The target is a methylated-DNA-[protein]-cysteine S-methyltransferase DNA binding domain-containing protein from Bacteria candidate phyla.

Target sequence: MPKVSKSQSAFAQAVYQLVRAIPKGKVMTYGQVAALLGHPRAAQQVGWVLHWSDFKEVPYQRVVNRFGSLADGYTRGGRQAHKFDLESEGIEVQDDMTIDLDRYLWHPPVKAVPKLARPEDLVLIDFASRPPRSNKIR

Starting minibinder: SEETLRRFQAAARRGKRRAQRMKRNGATDKEITIEIIEIYLILFEKYDVSDEALNNAFASMMGVLNE

Structure prediction before any mutation:
């Protein structure tokens, strides 16, 4: 069933490709990533994609929320680990655990932004089926 | 419109049932999450609904991971 593709989804791959392009010492916001990929209301989904990323291959430390706030759910070490990683790249983290977006926000050139094909409506048709919900799992 | 919202909610419930089916069939949390994200992107593109409606639908589908 190709529609159950794991980390091969076009959206997830586009997120990884764009985040890999963020220069050391710069950041993007989740919303900026989503908007540039043609899905401006998918910021939360960007966060989930990065949550499942391979730590060694994707510099997810370079993505912050729209306020410049560090992520409480960042890896095993939370906001302190996020702060450490950003500081190791030369990014100043303020006392309230935010960074100055005016200073550090990256504005990618057009060529750095992957083109994302829209999902087919046929995926919605594949939702037709069954079955009842069950509350007993977990 | 209220009609658009109702159609959106029906589609989101179908998406949730797909995620539930994946879970019963042994898909991992990662596989289910990626599919839920793909469903969300389809719903976002097809239906012009509020951020609140979109966020509620996404949260409802993600709840499958805890069922």
């Amino acid at each position: 069933m190709p529609k159950v593709s794991k980390s091969q989804s076009a959206f997830a791959q586009a997120v990884y490709q764009l985040v890999r392009a963020i220069p050391k010492g710069k950041v993007m916001t989740y919303g900026q990533v989503a908007a540039l990929l043609g899905h401006p209301r998918a910021a939360q989904q960007v966060g989930w994609v990065l949550h499942w990323s391979d730590f060694k291959e994707v510099p997810y430390q370079r993505v912050v929320n729209r306020f410049g706030s560090l992520a409480d759910g960042y890896t095993r070490g939370g906001r302190q680990a996020h702060k450490f990683d950003l500081e190791s790249e030369g990014i100043e983290v303020q006392d309230d655990m935010t960074i100055d977006l005016d200073r550090y926000l990256w504005h990618p050139p057009v060529k750095a932004v992957p083109k994302l094909a829209r999902p087919e409506d046929l995926v919605l048709i594949d939702f037709a089926s069954r079955p009842p919900r069950s509350n007993k799992i977990r | 419109s209220e009609e658009t919202l109702r159609r959106f909610q029906a589609a989101a419930r179908r998406g949730k049932r797909r995620a539930q089916r994946m879970k019963r069939n042994g898909a991992t949390d990662k596989e289910i999450t990626i599919e839920i994200i793909e469903i969300y992107l389809i719903l976002f593109e097809k239906y012009d609904v509020s951020d609140e409606a979109l966020n509620n639908a996404f949260a409802s589908m993600m709840g499958v991971l805890n069922e």

Every structure here is predicted, and every verdict on binding is computed from those structures rather than measured.

What happens when the binder takes the replacements I37V and D48W? By the model, it is about as likely to bind as before. Valine trims a side chain in helix 2 and tryptophan puts a large ring in a loop, but neither version has a reliable placement on the target. The starting design remains the current lead.

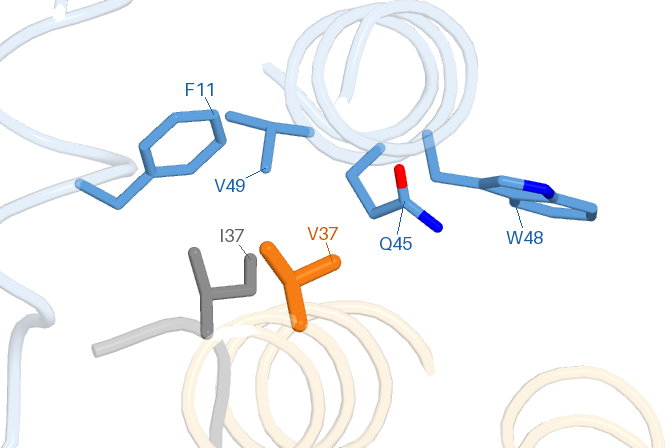
I37V near target Phe11, Gln45, Trp48 and Val49, with the old side chain gray, the new one orange and target residues blue. Here and below, any dashes link polar atoms that lie close in one sampled model; a bond that most other predictions lack is treated as absent in the text.

How does the binder fare with K30M and I42F, both in helix 2? The predicted stability of the complex hardly changes. Removing a positive charge and adding an aromatic ring leaves the docking uncertain, and neither replacement is kept.

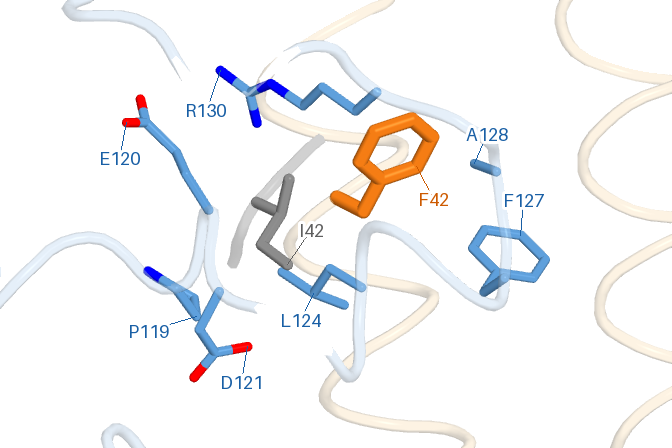
I42F with target residues including Pro119, Leu124 and Phe127.

What about I34S with L41V? This step is predicted to destabilize the complex and is dropped. Both helix 2 side chains shrink, and one turns polar. Lost hydrophobic surface may be the cause, though there are no trustworthy contacts to confirm it or to separate the two replacements.

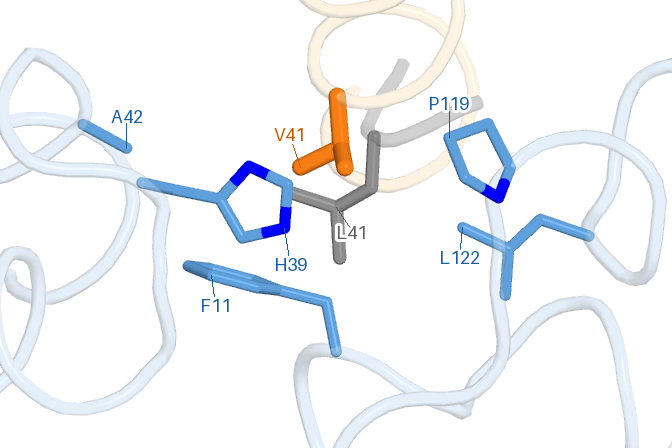
L41V with target Phe11, His39, Ala42, Pro119 and Leu122.

Does Q20R, in helix 1, make a difference? The model finds binding about equally likely. Arginine adds a positive charge but forms no lasting contact with the target, so the current lead stands.

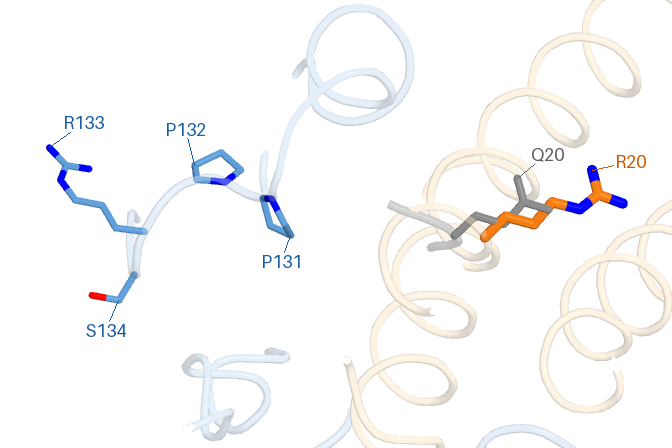
Q20R with target Pro131, Pro132, Arg133 and Ser134.

And N66K, near the end of helix 3? It is predicted to leave the complex about as stable as it was. The new lysine finds no consistent partner on the target and is not carried forward.

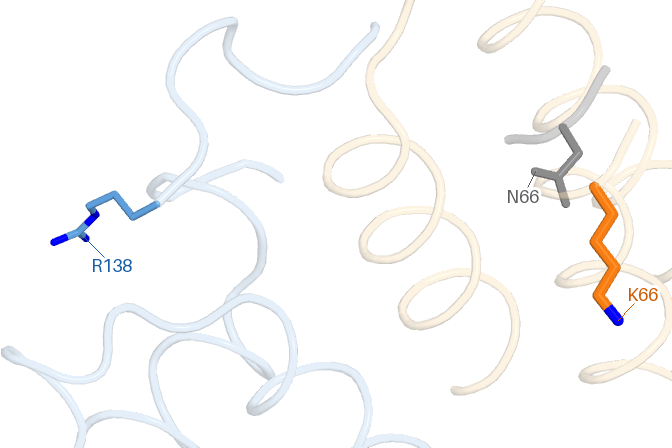
N66K with target Arg138.

What follows from pairing D29I with E67D? The binder becomes less likely to bind, by the model, and the pair is set aside. One replacement trades an acid in helix 2 for a branched hydrocarbon, while the other shortens the terminal acid. With the docking unresolved, contacts cannot explain the loss.

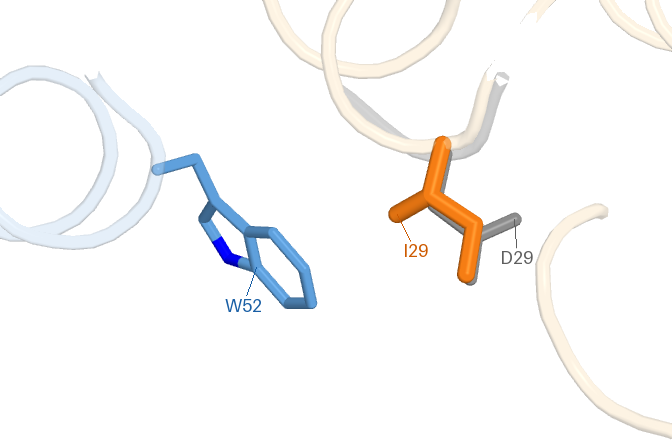
D29I with target Trp52, the old binder overlaid on the new pose.

How do E45D and E67A compare with the current lead? They neither stabilize nor destabilize the predicted complex appreciably. Shortening an acid in helix 2 and removing the acidic side chain at the terminus still gives no dependable pose, so neither stays.

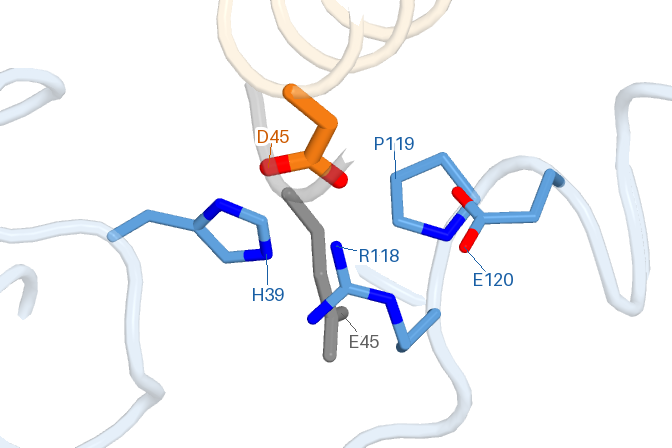
E45D with target His39, Arg118, Pro119 and Glu120.

What does F58W do in helix 3? The modelled likelihood of binding stays about level. Tryptophan offers a larger ring and a hydrogen bond donor, but the binder's placement remains in doubt, and it keeps Phe58.

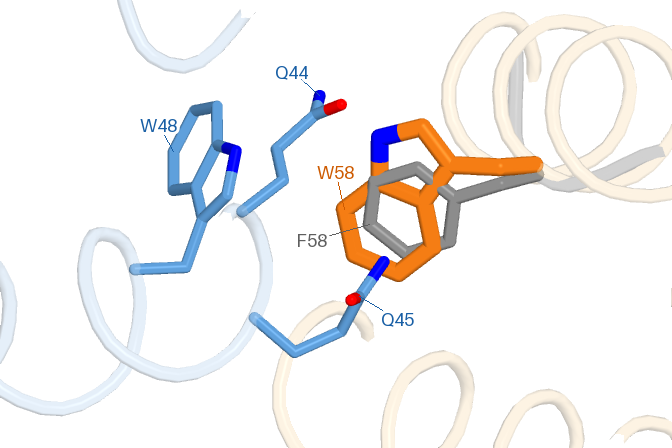
F58W with target Gln44, Gln45 and Trp48, the old binder overlaid on the new pose.

What if helix 1 carries K16E and R24V? Predicted stability is much the same, and the current lead is unchanged. The binder loses two positive charges and gains a negative one, yet neither new side chain holds a contact with the target, which may be why it matters so little.

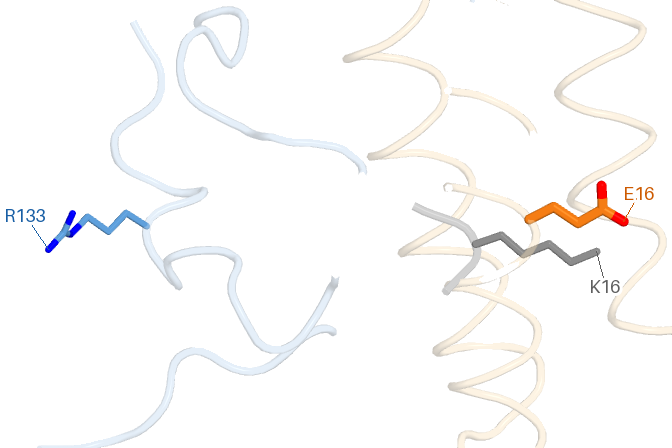
K16E with target Arg133.

Where does D29M with L41E leave the design? It is less likely to bind, by the model, and both are discarded. No reliable pose shows why. Binder positions 29 and 41 have each now appeared in two unfavorable pairs, hinting that aspartate and leucine suit them, although neither is changed alone.

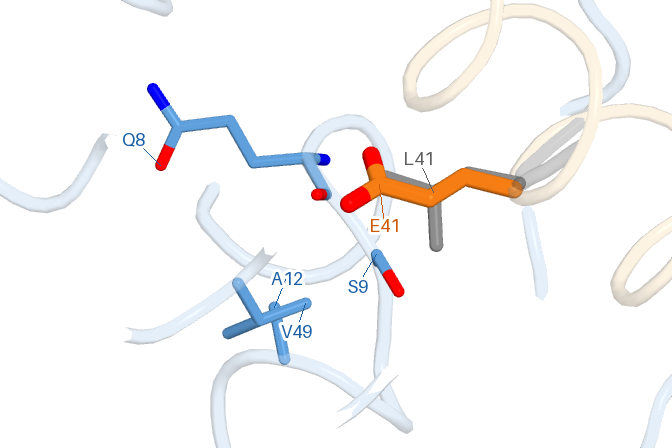
L41E with target Gln8, Ser9, Ala12 and Val49, the old binder overlaid on the new pose.

Does Q20M alter the prediction? The complex is expected to be about as stable as before, and the docking stays unsettled. Neither charged arginine nor nonpolar methionine has much effect here, so the binder retains Gln20.

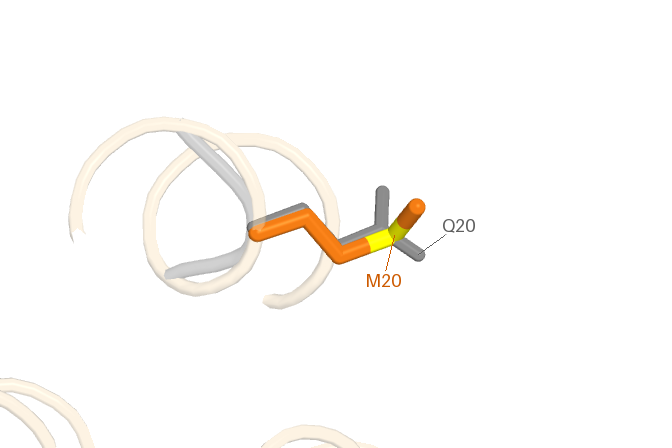
Q20M, the old binder overlaid on the new pose, with no target residue near enough to draw.

What comes of I34F, in helix 2? It is predicted to stabilize the complex greatly, and this variant becomes the current lead. The Ile34 version had no reliable placement, whereas binder Phe34 rests against target Ser9, Ala12, Val49 and Trp52. A broad aromatic ring probably fills this largely nonpolar patch better than isoleucine can. That reading also fits the earlier loss with small, polar serine here, although that step changed binder position 41 too.

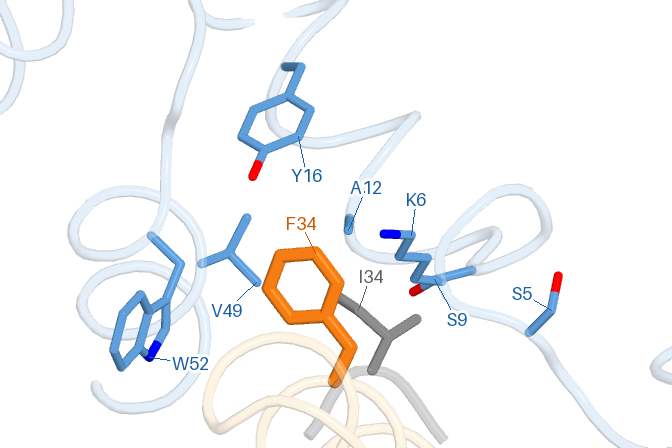
I34F with target residues including Ser9, Ala12, Tyr16, Val49 and Trp52.

With binder Phe34 in place, what do I42L and F44D do? They make the design far more likely to bind, by the model, and both join the current lead. Binder Ile42 had no persistent contact, while Leu42 meets target Leu122. Binder Phe44 lay against target Arg41, and Asp44 forms a salt bridge with it instead.

The pose also shifts, bringing binder Tyr40 against target Arg41 and binder Glu45 against target His39. Matching an acid to arginine and a leucine to leucine plausibly explains the gain, but the replacements arrive together, so neither can claim it alone.

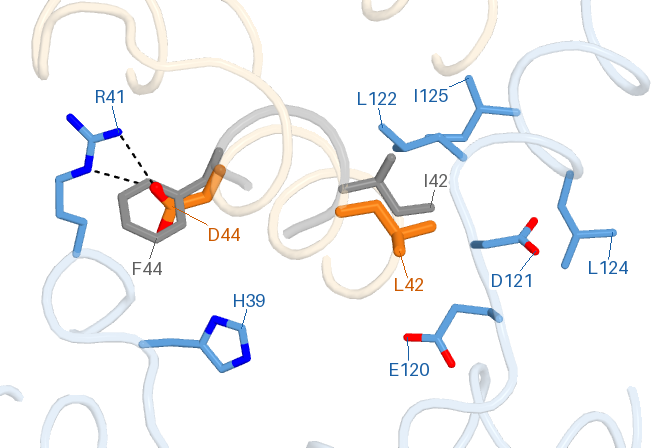
F44D and I42L with target residues including His39, Arg41, Leu122 and Ile125.

How does shortening an acid through E38D play out? The predicted complex is about equally stable, so the binder keeps Glu38. That glutamate touches target Ser7 and hydrogen bonds to the backbone of target Phe11, while aspartate bonds to target Ser9 instead. The binder moves, and its Ile39 reaches target Phe127. The new contacts may roughly offset those lost.

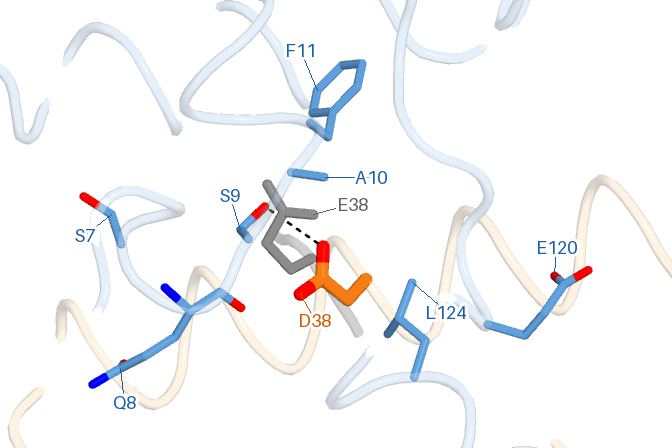
E38D with target residues including Ser7, Ser9 and Phe11.

What is the effect of E31D with E45L? Binding is about as likely as for the current lead, by the model, and neither is adopted. Binder Glu31 only grazes target Pro2, so aspartate gives up little in losing that contact. In a shifted pose, binder Leu45 lies against target His39, as glutamate did, and also meets target Pro119. An added contact need not improve a design.

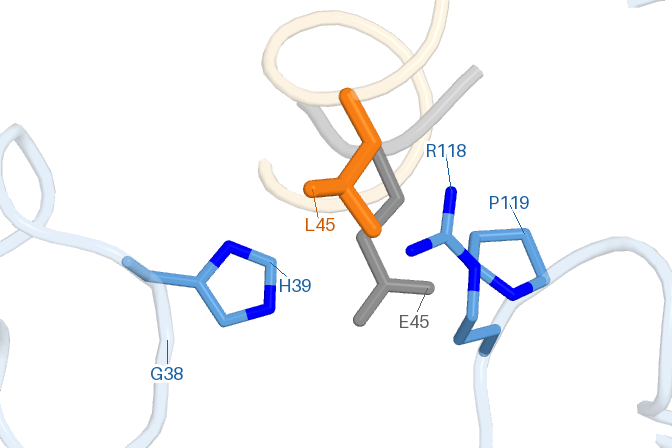
E45L with target Gly38, His39, Arg118 and Pro119.

What if E38D is combined with K16R? The pair leaves predicted stability essentially unchanged and is not retained. Neither lysine nor arginine at binder position 16 engages the target steadily. Binder Asp38 again exchanges target Ser7 and Phe11 for a hydrogen bond to Ser9. As the pose adjusts, binder Phe34 and Ile39 gain contacts with target Ser9 and Phe127, respectively, without a net benefit.

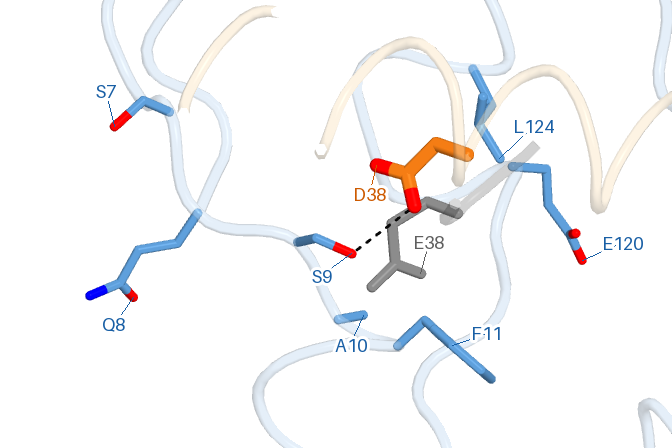
E38D with target residues including Ser7, Gln8, Ser9, Ala10 and Phe11.

Does V49I, in a binder loop, change things? The model rates binding about equally likely, and the current lead holds. Both residues hydrogen bond to target Arg41 through their backbone, which probably makes the extra carbon unimportant. The pose shifts so that binder Phe34 touches target Ser9 and binder Leu42 touches target Pro119 and Val123, with no clear advantage.

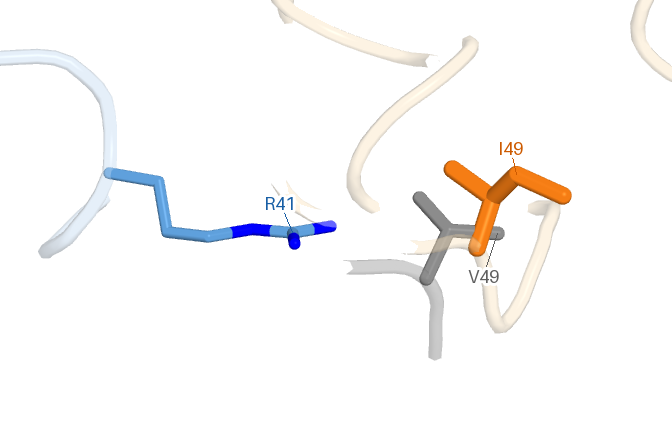
V49I with target Arg41.

The best design overall carries I34F, I42L and F44D. By the model, it is far more likely to bind than the start, and its interface is predicted with confidence.

Its sequence: SEETLRRFQAAARRGKRRAQRMKRNGATDKEITFEIIEIYLLLDEKYDVSDEALNNAFASMMGVLNE

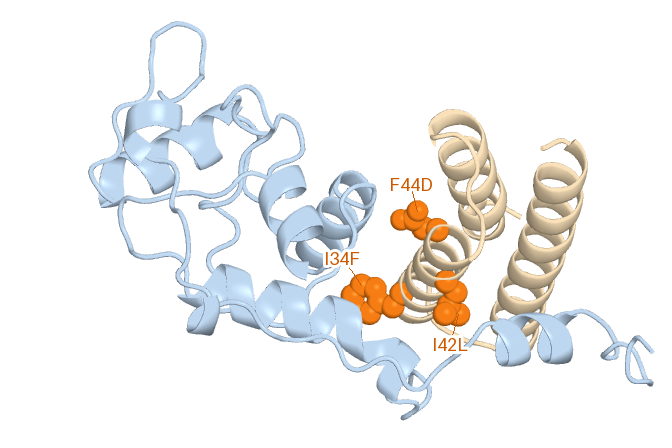
The whole final complex, with the target pale blue, the binder pale orange and side chains that differ from the start as orange spheres.

The predictions favor a binder that presents helix 2 to this target, supported by helix 3. The clearest preference is for phenylalanine at binder position 34, against target Ala12, Val49 and Trp52. Leucine at 42 and aspartate at 44 are favored as a pair, facing target Leu122 and Arg41. That arginine also takes a salt bridge from binder Asp51, hydrogen bonds involving binder Tyr40 and Val49, and packing from binder Leu54.

Other preferences rest mainly on the modelled contacts. Nonpolar binder Ile37 and Leu41 cover target Phe11, while binder Thr33, Phe58 and Met62 gather around target Trp48. Binder Asp29 and Lys30 lie against target Trp52, with the lysine also pairing with target Asp54. Binder position 38 tolerates either acid.

The predictions argue against shrinking binder positions 34 and 41 together and, on evidence from paired replacements only, against an acid at 41 or a hydrophobic residue at 29. The replacements tried in helix 1 offer little. What the predictions favor is hydrophobic cover for the target's aromatic residues, with acidic side chains placed around its Arg41.